# Changes to a Nanobody Facing a DUF721 Domain-Containing Protein from Elusimicrobiota

The target, a DUF721 domain-containing protein (possibly one domain of it): MKFGQNPKKQWRSSQELDSRFNPLHSRLNQLMILNHVWNRLVGNKSQFWVLKAVKEDTLYVKVKQAVARNELVGYRNQLIAELNKHFETPWIHKIEIQ

The starting binder, a nanobody: QVQLQESGGGLVQPGGSLRLSCAASGSSEKVSFVGWYRQDPGKGRELVALIFRDFPEFYAGSVKGRFTISRDNAKNTVYLEMSSLKPEDTAVYYCNAFSFSKSSDFELFWGQGTQVTVSS

Predicted structure:
Amino acid sequence: MKFGQNPKKQWRSSQELDSRFNPLHSRLNQLMILNHVWNRLVGNKSQFWVLKAVKEDTLYVKVKQAVARNELVGYRNQLIAELNKHFETPWIHKIEIQ
Amino acid sequence: QVQLQESGGGLVQPGGSLRLSCAASGSSEKVSFVGWYRQDPGKGRELVALIFRDFPEFYAGSVKGRFTISRDNAKNTVYLEMSSLKPEDTAVYYCNAFSFSKSSDFELFWGQGTQVTVSS
Repeated sequence: MKFGQNPKKQWRSSQELDSRFNPLHSRLNQLMILNHVWNRLVGNKSQFWVLKAVKEDTLYVKVKQAVARNELVGYRNQLIAELNKHFETPWIHKIEIQ
Repeated sequence: QVQLQESGGGLVQPGGSLRLSCAASGSSEKVSFVGWYRQDPGKGRELVALIFRDFPEFYAGSVKGRFTISRDNAKNTVYLEMSSLKPEDTAVYYCNAFSFSKSSDFELFWGQGTQVTVSS
């Protein structure tokens, strides 16, 4: 799957060079990909599982309903694994629920 | 303390036009706007358009040629110009932004959404 890829704007192929000269841009690329992939991956659950922050290797997700919270707890490891497939190097290790 | 407020939605006939706005407030720090998403009840959020820093603008195939995203940095506002609207464009539209919280950490912000309804 391609996430709006453009040869001039790289989410995959030239990221190594960009991060060498501009580390902030590399992190921002990761966040753009993460934000997009999260919403696609969780589908209609995006209204209940709201990505609120990313700090280091941890996603912070706000959950609006108790039933949705229990469901997210059960899927955390699967979601982490699926999210990491979209990055050159796995970097998401935890999902914290708020 | 950053808040995003979408506006400009409403009821419009097919073929009509609307202009959505998303204004950031509540902080002297600048936010980095990401773009617009939309969501029907019971469905996932769908990417509509991206406008992020110096990256090329992106449009979902379903809206390319009909929607235009733009930004006014002086007003801390991003816009979505929608033309040739179709019933399938009916959705709640959300803008998205993030800011640095410390070091390389980021906080993501979403507005509460603005309803666009396209029907005769």

Residues are numbered sequentially along each chain, not by an antibody scheme. No binder described here has been made or assayed; structures and binding effects alike are computed.

## The site and the starting interface

The nanobody faces a helical surface of the target and an adjoining strand. The helices offer greasy side chains, notably L28, L31 and M32, interspersed with polar N35 and N39 and basic R27. The strand runs from L51 to K55.

The binder's CDR3 does much of the work. F106 packs against the target's R27 and L31, and L108 against N35, L51, K52 and A53. Both also pair backbone to backbone with the strand, at V54 and K52 respectively. N96 hydrogen-bonds to N35, and F98 rests on L31. In CDR2, L50 and F52 cover M32, with W11 and L28 beside them, while F55 lies against K9. From the framework, Q39 hydrogen-bonds to S46 and R45 packs on N39.

Each step below is compared with the reference, the best design so far, which at first is the starting nanobody.

## R53M, P56W and F106Y

This step makes three changes. In CDR2, R53, which packs on the target's L28, becomes methionine, and P56, which only grazes K9, becomes tryptophan. In CDR3, F106, set against R27 and L31 and paired with V54, becomes tyrosine.

The combination is predicted to be strongly deleterious, so the reference stays. The model yields no dependable placement for the new side chains, and with three changes made together, the loss cannot be assigned to any one.

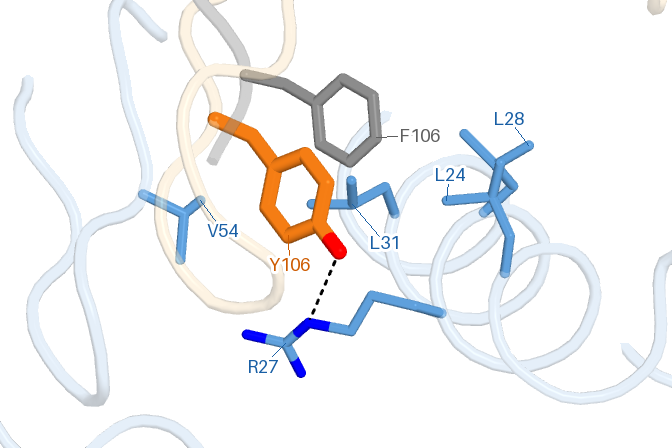
Close-up of F106Y, with the old side chain in gray, the new one in orange and the target's L24, R27, L28, L31 and V54 in blue. Dashes in these pictures mark polar contacts in a single prediction; only those that persist from model to model count as bonds in the text.

## F55I and L108F

Here F55, the CDR2 aromatic lying on the target's K9, becomes isoleucine. L108, the CDR3 leucine nestled among N35, L51, K52 and A53, becomes phenylalanine.

In silico, the pair underperforms the reference, which is kept. No reliable interface emerges from which to read new contacts. One plausible reason is size: phenylalanine is bulkier than the leucine it replaces among four target residues.

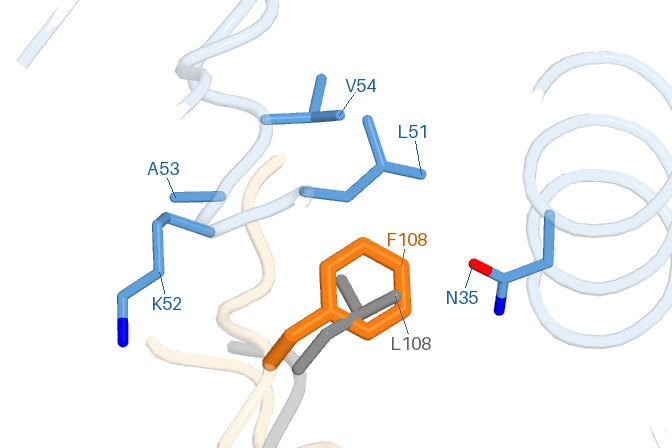
Close-up of L108F with the target's N35, L51, K52, A53 and V54.

## P56L, F100P and S104G

P56, at the edge of K9, becomes leucine. Two CDR3 residues change as well: F100, which has no lasting contact with the target, becomes proline, and S104, whose backbone hydrogen-bonds to the target's R27, becomes glycine.

The prediction is severely damaging, and the reference is unchanged. Since the variant's pose is not trustworthy, the contacts cannot say which change matters.

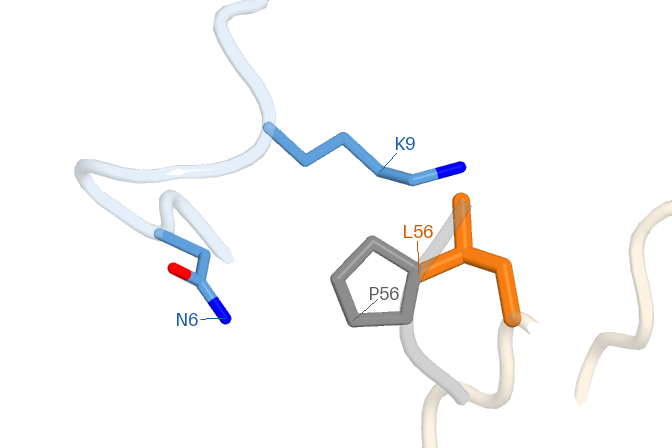
Close-up of P56L, laid onto the earlier design's pose, with the target's N6 and K9.

## F100S and D105S

Both changes fall in CDR3 and both bring in serine. F100 makes no steady contact with the target. D105 packs on K55, and its side chain hydrogen-bonds to the backbone of E56.

Together they are predicted to be neutral, and the reference is retained. S100 still stands clear of the target, while S105 keeps the packing on K55 but not the hydrogen bond to E56. The backbone bond from S104 to R27 also disappears, and the binder's F58 now packs on W11. That new aromatic contact may offset some of what is lost.

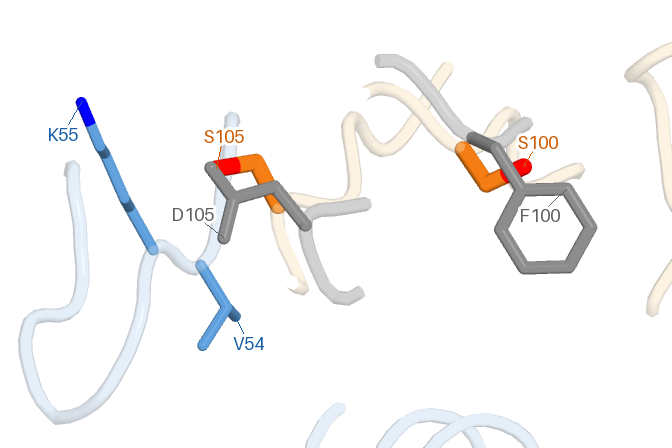
Close-up of D105S and F100S, with the old binder laid onto the new pose and the target's V54 and K55.

## P56I and F100Y

P56, with its slight touch on K9, becomes isoleucine, and F100, which has no steady partner on the target, becomes tyrosine.

This step is predicted to be deleterious, leaving the reference in place. The modelled complex is too uncertain to supply contacts for either new residue. As neither old residue held the target firmly, the contacts do not explain the decline.

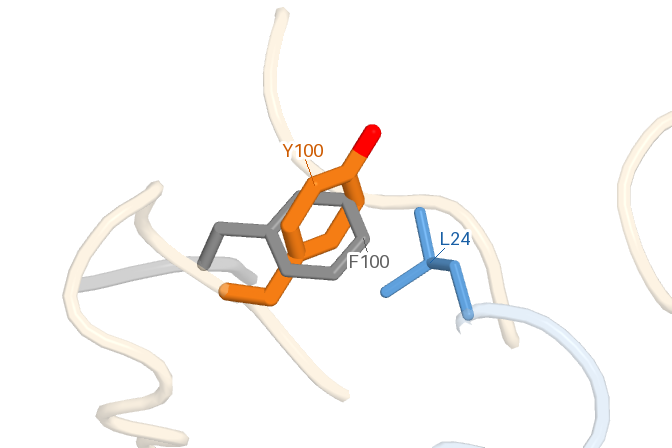
Close-up of F100Y with the target's L24.

## R53N, F55G and P56L

Three CDR2 neighbors change. R53, packed on the target's L28, becomes asparagine; F55, on K9, becomes glycine; and P56, marginal at K9, becomes leucine.

The triple variant underperforms in silico and is not carried forward. This time the pose can be read, and it has shifted. N53 still packs on L28 and L56 reaches R20, but G55 touches nothing consistently. F52 moves from L28 to L17, Y37 gains N39 and F58 gains E16, while Q39 loses S46 and D105 loses its hydrogen bond to E56. Part of the cost may be the aromatic surface removed with F55, since glycine has no side chain to replace it.

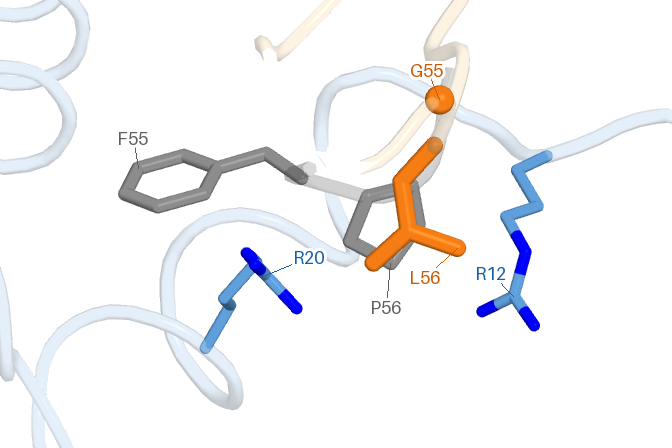
Close-up of F55G and P56L, with the old binder laid onto the new pose and the target's R12 and R20.

## F55G and L108F

F55, the aromatic against K9, becomes glycine, and L108, packed among N35, L51, K52 and A53, becomes phenylalanine.

The prediction is again deleterious, and the reference stands. No confident arrangement is found for either residue. Lost aromatic surface at 55 and extra bulk at 108 are both possible causes, and this pair does not separate them.

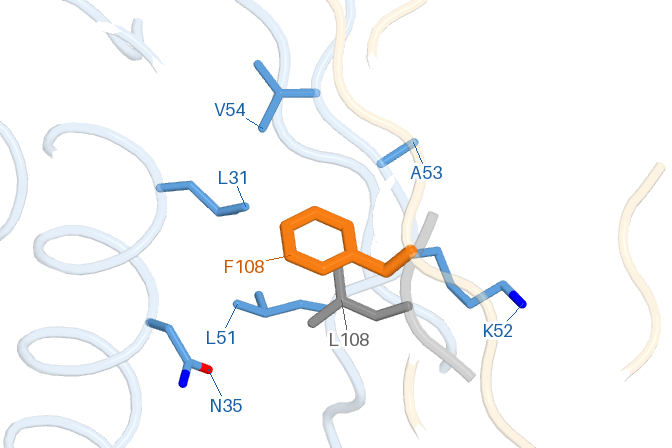
Close-up of L108F with the target's L31, N35, L51, K52, A53 and V54.

## F55D and F106L

F55, lying on K9, becomes aspartate. F106, which packs on R27 and L31 and pairs with V54, becomes leucine.

The outcome is predicted to be highly damaging, so the reference remains. Aspartate's negative charge might be expected to suit the basic K9, yet the model finds no pose worth trusting. The contacts leave the result unexplained.

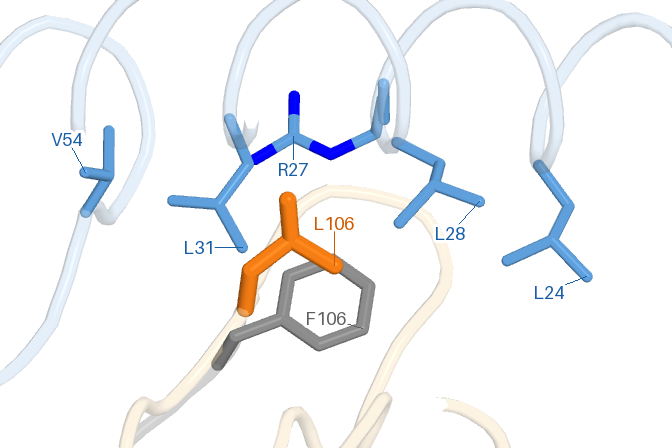
Close-up of F106L with the target's L24, R27, L28, L31 and V54.

## F58T and F106L

F58, a CDR2 residue without steady target contact, becomes threonine. F106, resting on R27 and L31, becomes leucine.

The pair is predicted to be tolerated, neither gaining nor losing appreciably, and the reference is kept. T58 remains out of contact. L106 packs on L31 and V54 and preserves the backbone pairing with V54, though its packing on R27 is gone. Leucine is probably greasy enough to stay beside L31 without an aromatic ring.

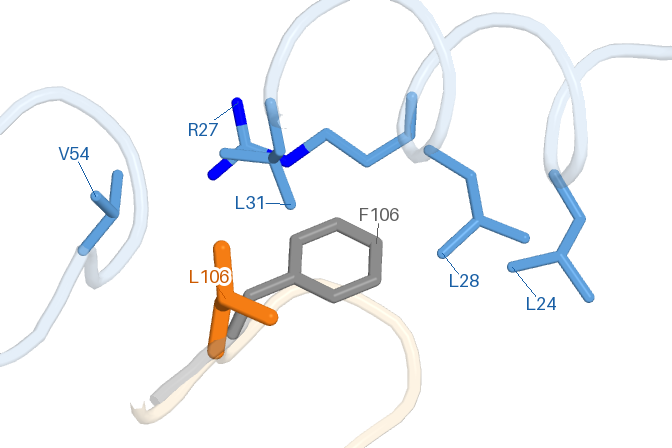
Close-up of F106L with the target's L24, R27, L28, L31 and V54.

## F55G, P56L and F106Y

F55, which covers K9, becomes glycine; P56, at the margin of the same residue, becomes leucine; and F106, against R27 and L31, becomes tyrosine.

Relative to the reference, which stays, this combination underperforms in silico by a wide margin. Its interface cannot be placed with confidence. The loss of F55's ring is a candidate cause, but the three changes are not separated.

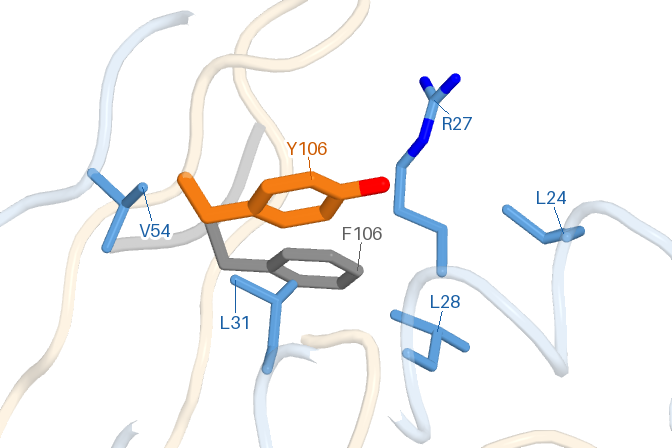
Close-up of F106Y with the target's L24, R27, L28, L31 and V54.

## F55G and F58Y

F55, packed on K9, becomes glycine, while F58, lacking a stable contact, becomes tyrosine.

The pair is predicted to be disadvantageous, and the reference is not replaced. The new residues have no dependable positions. Removing the ring that did touch the target seems the likelier source of trouble than altering one that did not, but this is only an inference.

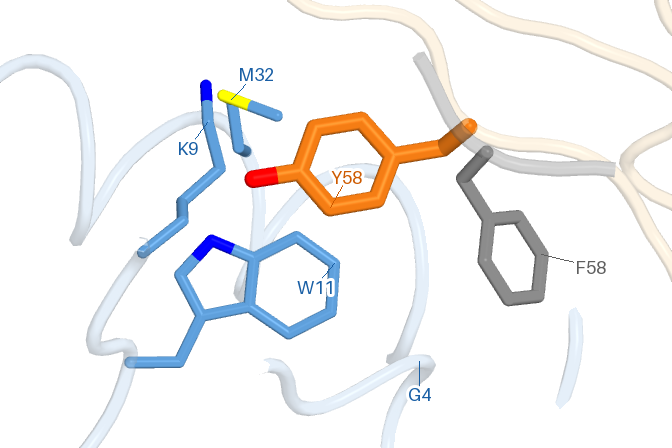
Close-up of F58Y, laid onto the earlier design's pose, with the target's G4, K9, W11 and M32.

## N96R, F106Y and L108F

Three CDR3 contact residues change together. N96, hydrogen-bonded to the target's N35, becomes arginine; F106, on R27 and L31, becomes tyrosine; and L108, among N35, L51, K52 and A53, becomes phenylalanine.

The prediction is neutral, and the reference is retained. Yet the pose moves, and none of the three new residues keeps a steady hold on the target. The bonds from Q39 to S46 and from the S104 backbone to R27 vanish as well. The listed contacts do not show what compensates, so the result says little about whether each residue suits the original site.

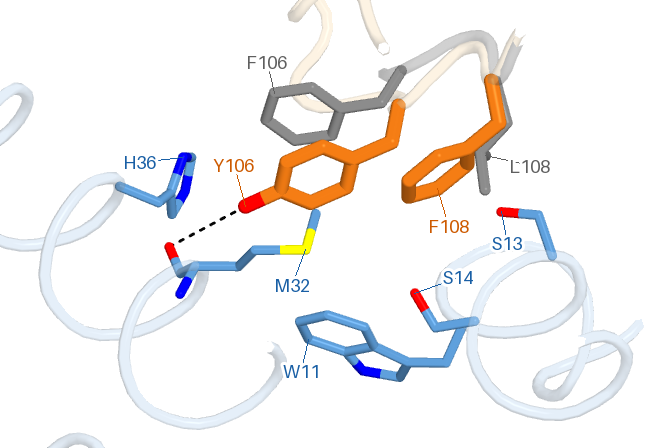
Close-up of L108F and F106Y, with the old binder laid onto the new pose and the target's W11, S13, S14, M32 and H36.

## N96F and F98Q

N96, the hydrogen-bonding partner of N35, becomes phenylalanine, and F98, which packs on L31, becomes glutamine.

This exchange is predicted to be strongly deleterious and goes no further. No credible pose is obtained. A likely contributor is polarity, as glutamine is a poorer match than phenylalanine for the greasy L31.

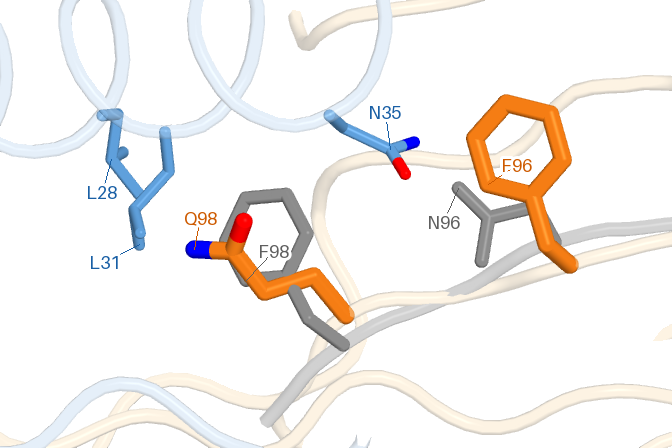
Close-up of F98Q and N96F, laid onto the earlier design's pose, with the target's L28, L31 and N35.

## S104N, D105I and F106Y

Three consecutive CDR3 residues change. S104, whose backbone bonds to R27, becomes asparagine; D105, on K55 and bonded to the backbone of E56, becomes isoleucine; and F106, against R27 and L31, becomes tyrosine.

The triple variant outperforms the reference in silico and becomes the new reference. The pose shifts. N104 only skims V54, K55 and E56, I105 still packs on K55, and Y106 retains both its packing on R27 and L31 and its pairing with V54. Isoleucine can perhaps use the greasy part of the lysine side chain, so a charge at 105 seems unnecessary. The gain belongs to the trio, not to any one member.

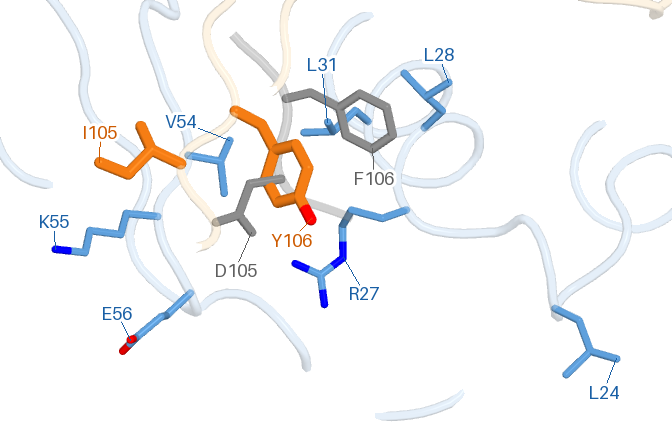
Close-up of F106Y and D105I with the target's L24, R27, L28, L31, V54, K55 and E56.

## P56V, E107D and L108F

From the new reference, P56, now just brushing the target's R20, becomes valine. E107, lightly touching K52 and A53, becomes aspartate, and L108, still packed on N35, L51, K52 and A53, becomes phenylalanine.

The combination is predicted to be severely deleterious, so the reference holds. The model cannot settle on an interface. Phenylalanine's greater bulk at 108 may again be a factor, though the other two changes could also contribute.

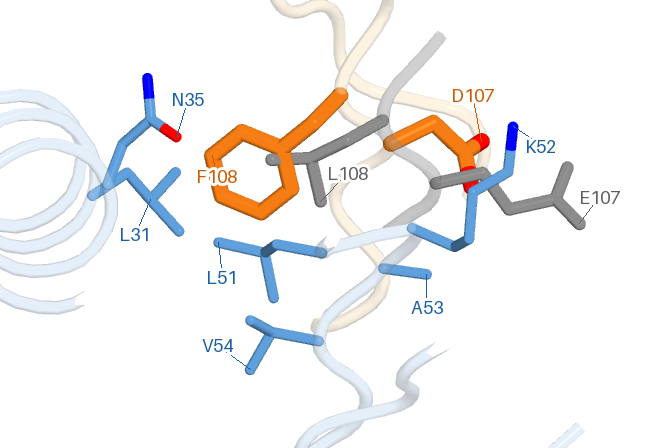
Close-up of L108F and E107D with the target's L31, N35, L51, K52, A53 and V54.

## Y106F and L108R

Y106, on R27 and L31, returns to the original phenylalanine. L108, amid N35, L51, K52 and A53, becomes arginine.

In silico this variant falls far short of the reference, which is unchanged. Its pose is unreliable. Arginine brings positive charge close to K52 and replaces a greasy side chain, a probable cause given that the starting design carries F106 without difficulty.

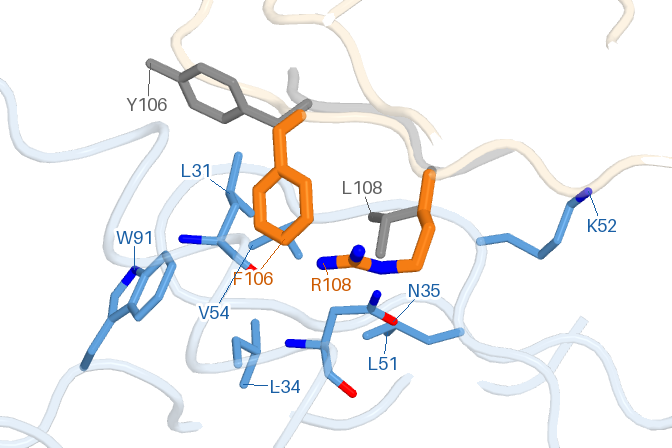
Close-up of L108R and Y106F, laid onto the earlier design's pose, with the target's L31, L34, N35, L51, K52, V54 and W91.

## F33I and D54N

The last step pairs F33, in CDR1, changed to isoleucine, with D54, in CDR2, changed to asparagine. Neither original residue has a steady contact with the target.

The pair is predicted to be highly advantageous and is carried forward as the reference. I33 and N54 remain out of contact, but their surroundings rearrange. V34 now packs on L28, and Y37 packs on H36 and hydrogen-bonds to its backbone. In exchange, F52 and R53 leave L28, and F98 leaves N35. The effect is therefore presumably indirect, and the contacts do not reveal how it arises or which change drives it.

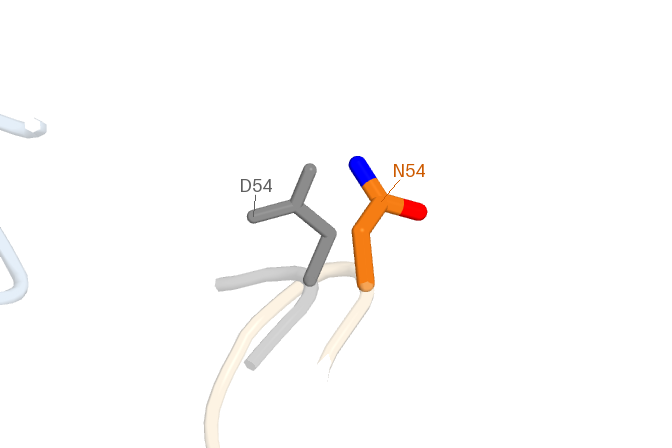
Close-up of D54N, with the old binder laid onto the new pose and no target residue close enough to be drawn.

## The final design

The best design overall carries S104N, D105I, F106Y, F33I and D54N, and is predicted to be far better than the start: QVQLQESGGGLVQPGGSLRLSCAASGSSEKVSIVGWYRQDPGKGRELVALIFRNFPEFYAGSVKGRFTISRDNAKNTVYLEMSSLKPEDTAVYYCNAFSFSKSNIYELFWGQGTQVTVSS

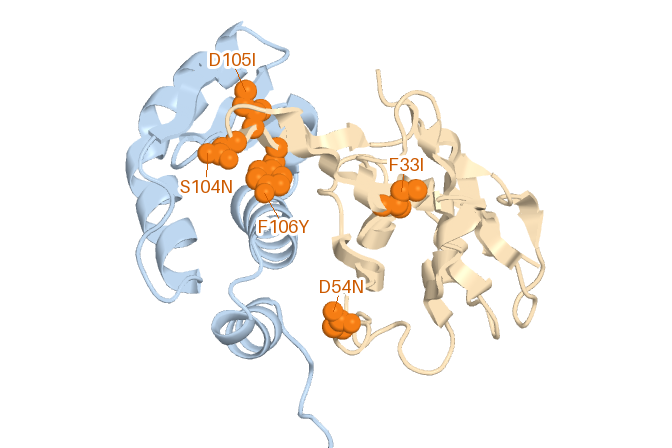
The whole final complex, with the target in pale blue, the binder in pale orange and the side chains that differ from the start as orange spheres.

## What this target wants from a binder

The predictions favor a greasy, partly aromatic surface against the target's helices. In the final model, V34, L50, F52 and F98 gather around L28 and M32, with F98 also on L31, while F55 covers R20 and F21. Every variant that replaces F55 does worse, whether with isoleucine, glycine or aspartate, though always alongside other changes. Keeping the aromatic is the cautious choice. P56 is likewise best left alone: larger side chains there appear only in losing combinations.

Along the strand, CDR3 should keep its backbone pairing with K52 and V54. Position 108 favors leucine; phenylalanine never helps in the combinations tried, and arginine accompanies a large loss. Position 106 is more flexible, with phenylalanine, tyrosine and leucine all able to pack on L31. Position 105 needs no charge, since serine and isoleucine both keep contact with K55.

N96 offers a polar partner for N35, but its importance is unsettled, because arginine there is neutral in a shifted pose. Finally, residues that do not touch the target still deserve attention: the changes at 33 and 54 coincide with the largest predicted gain, for reasons the contacts leave open.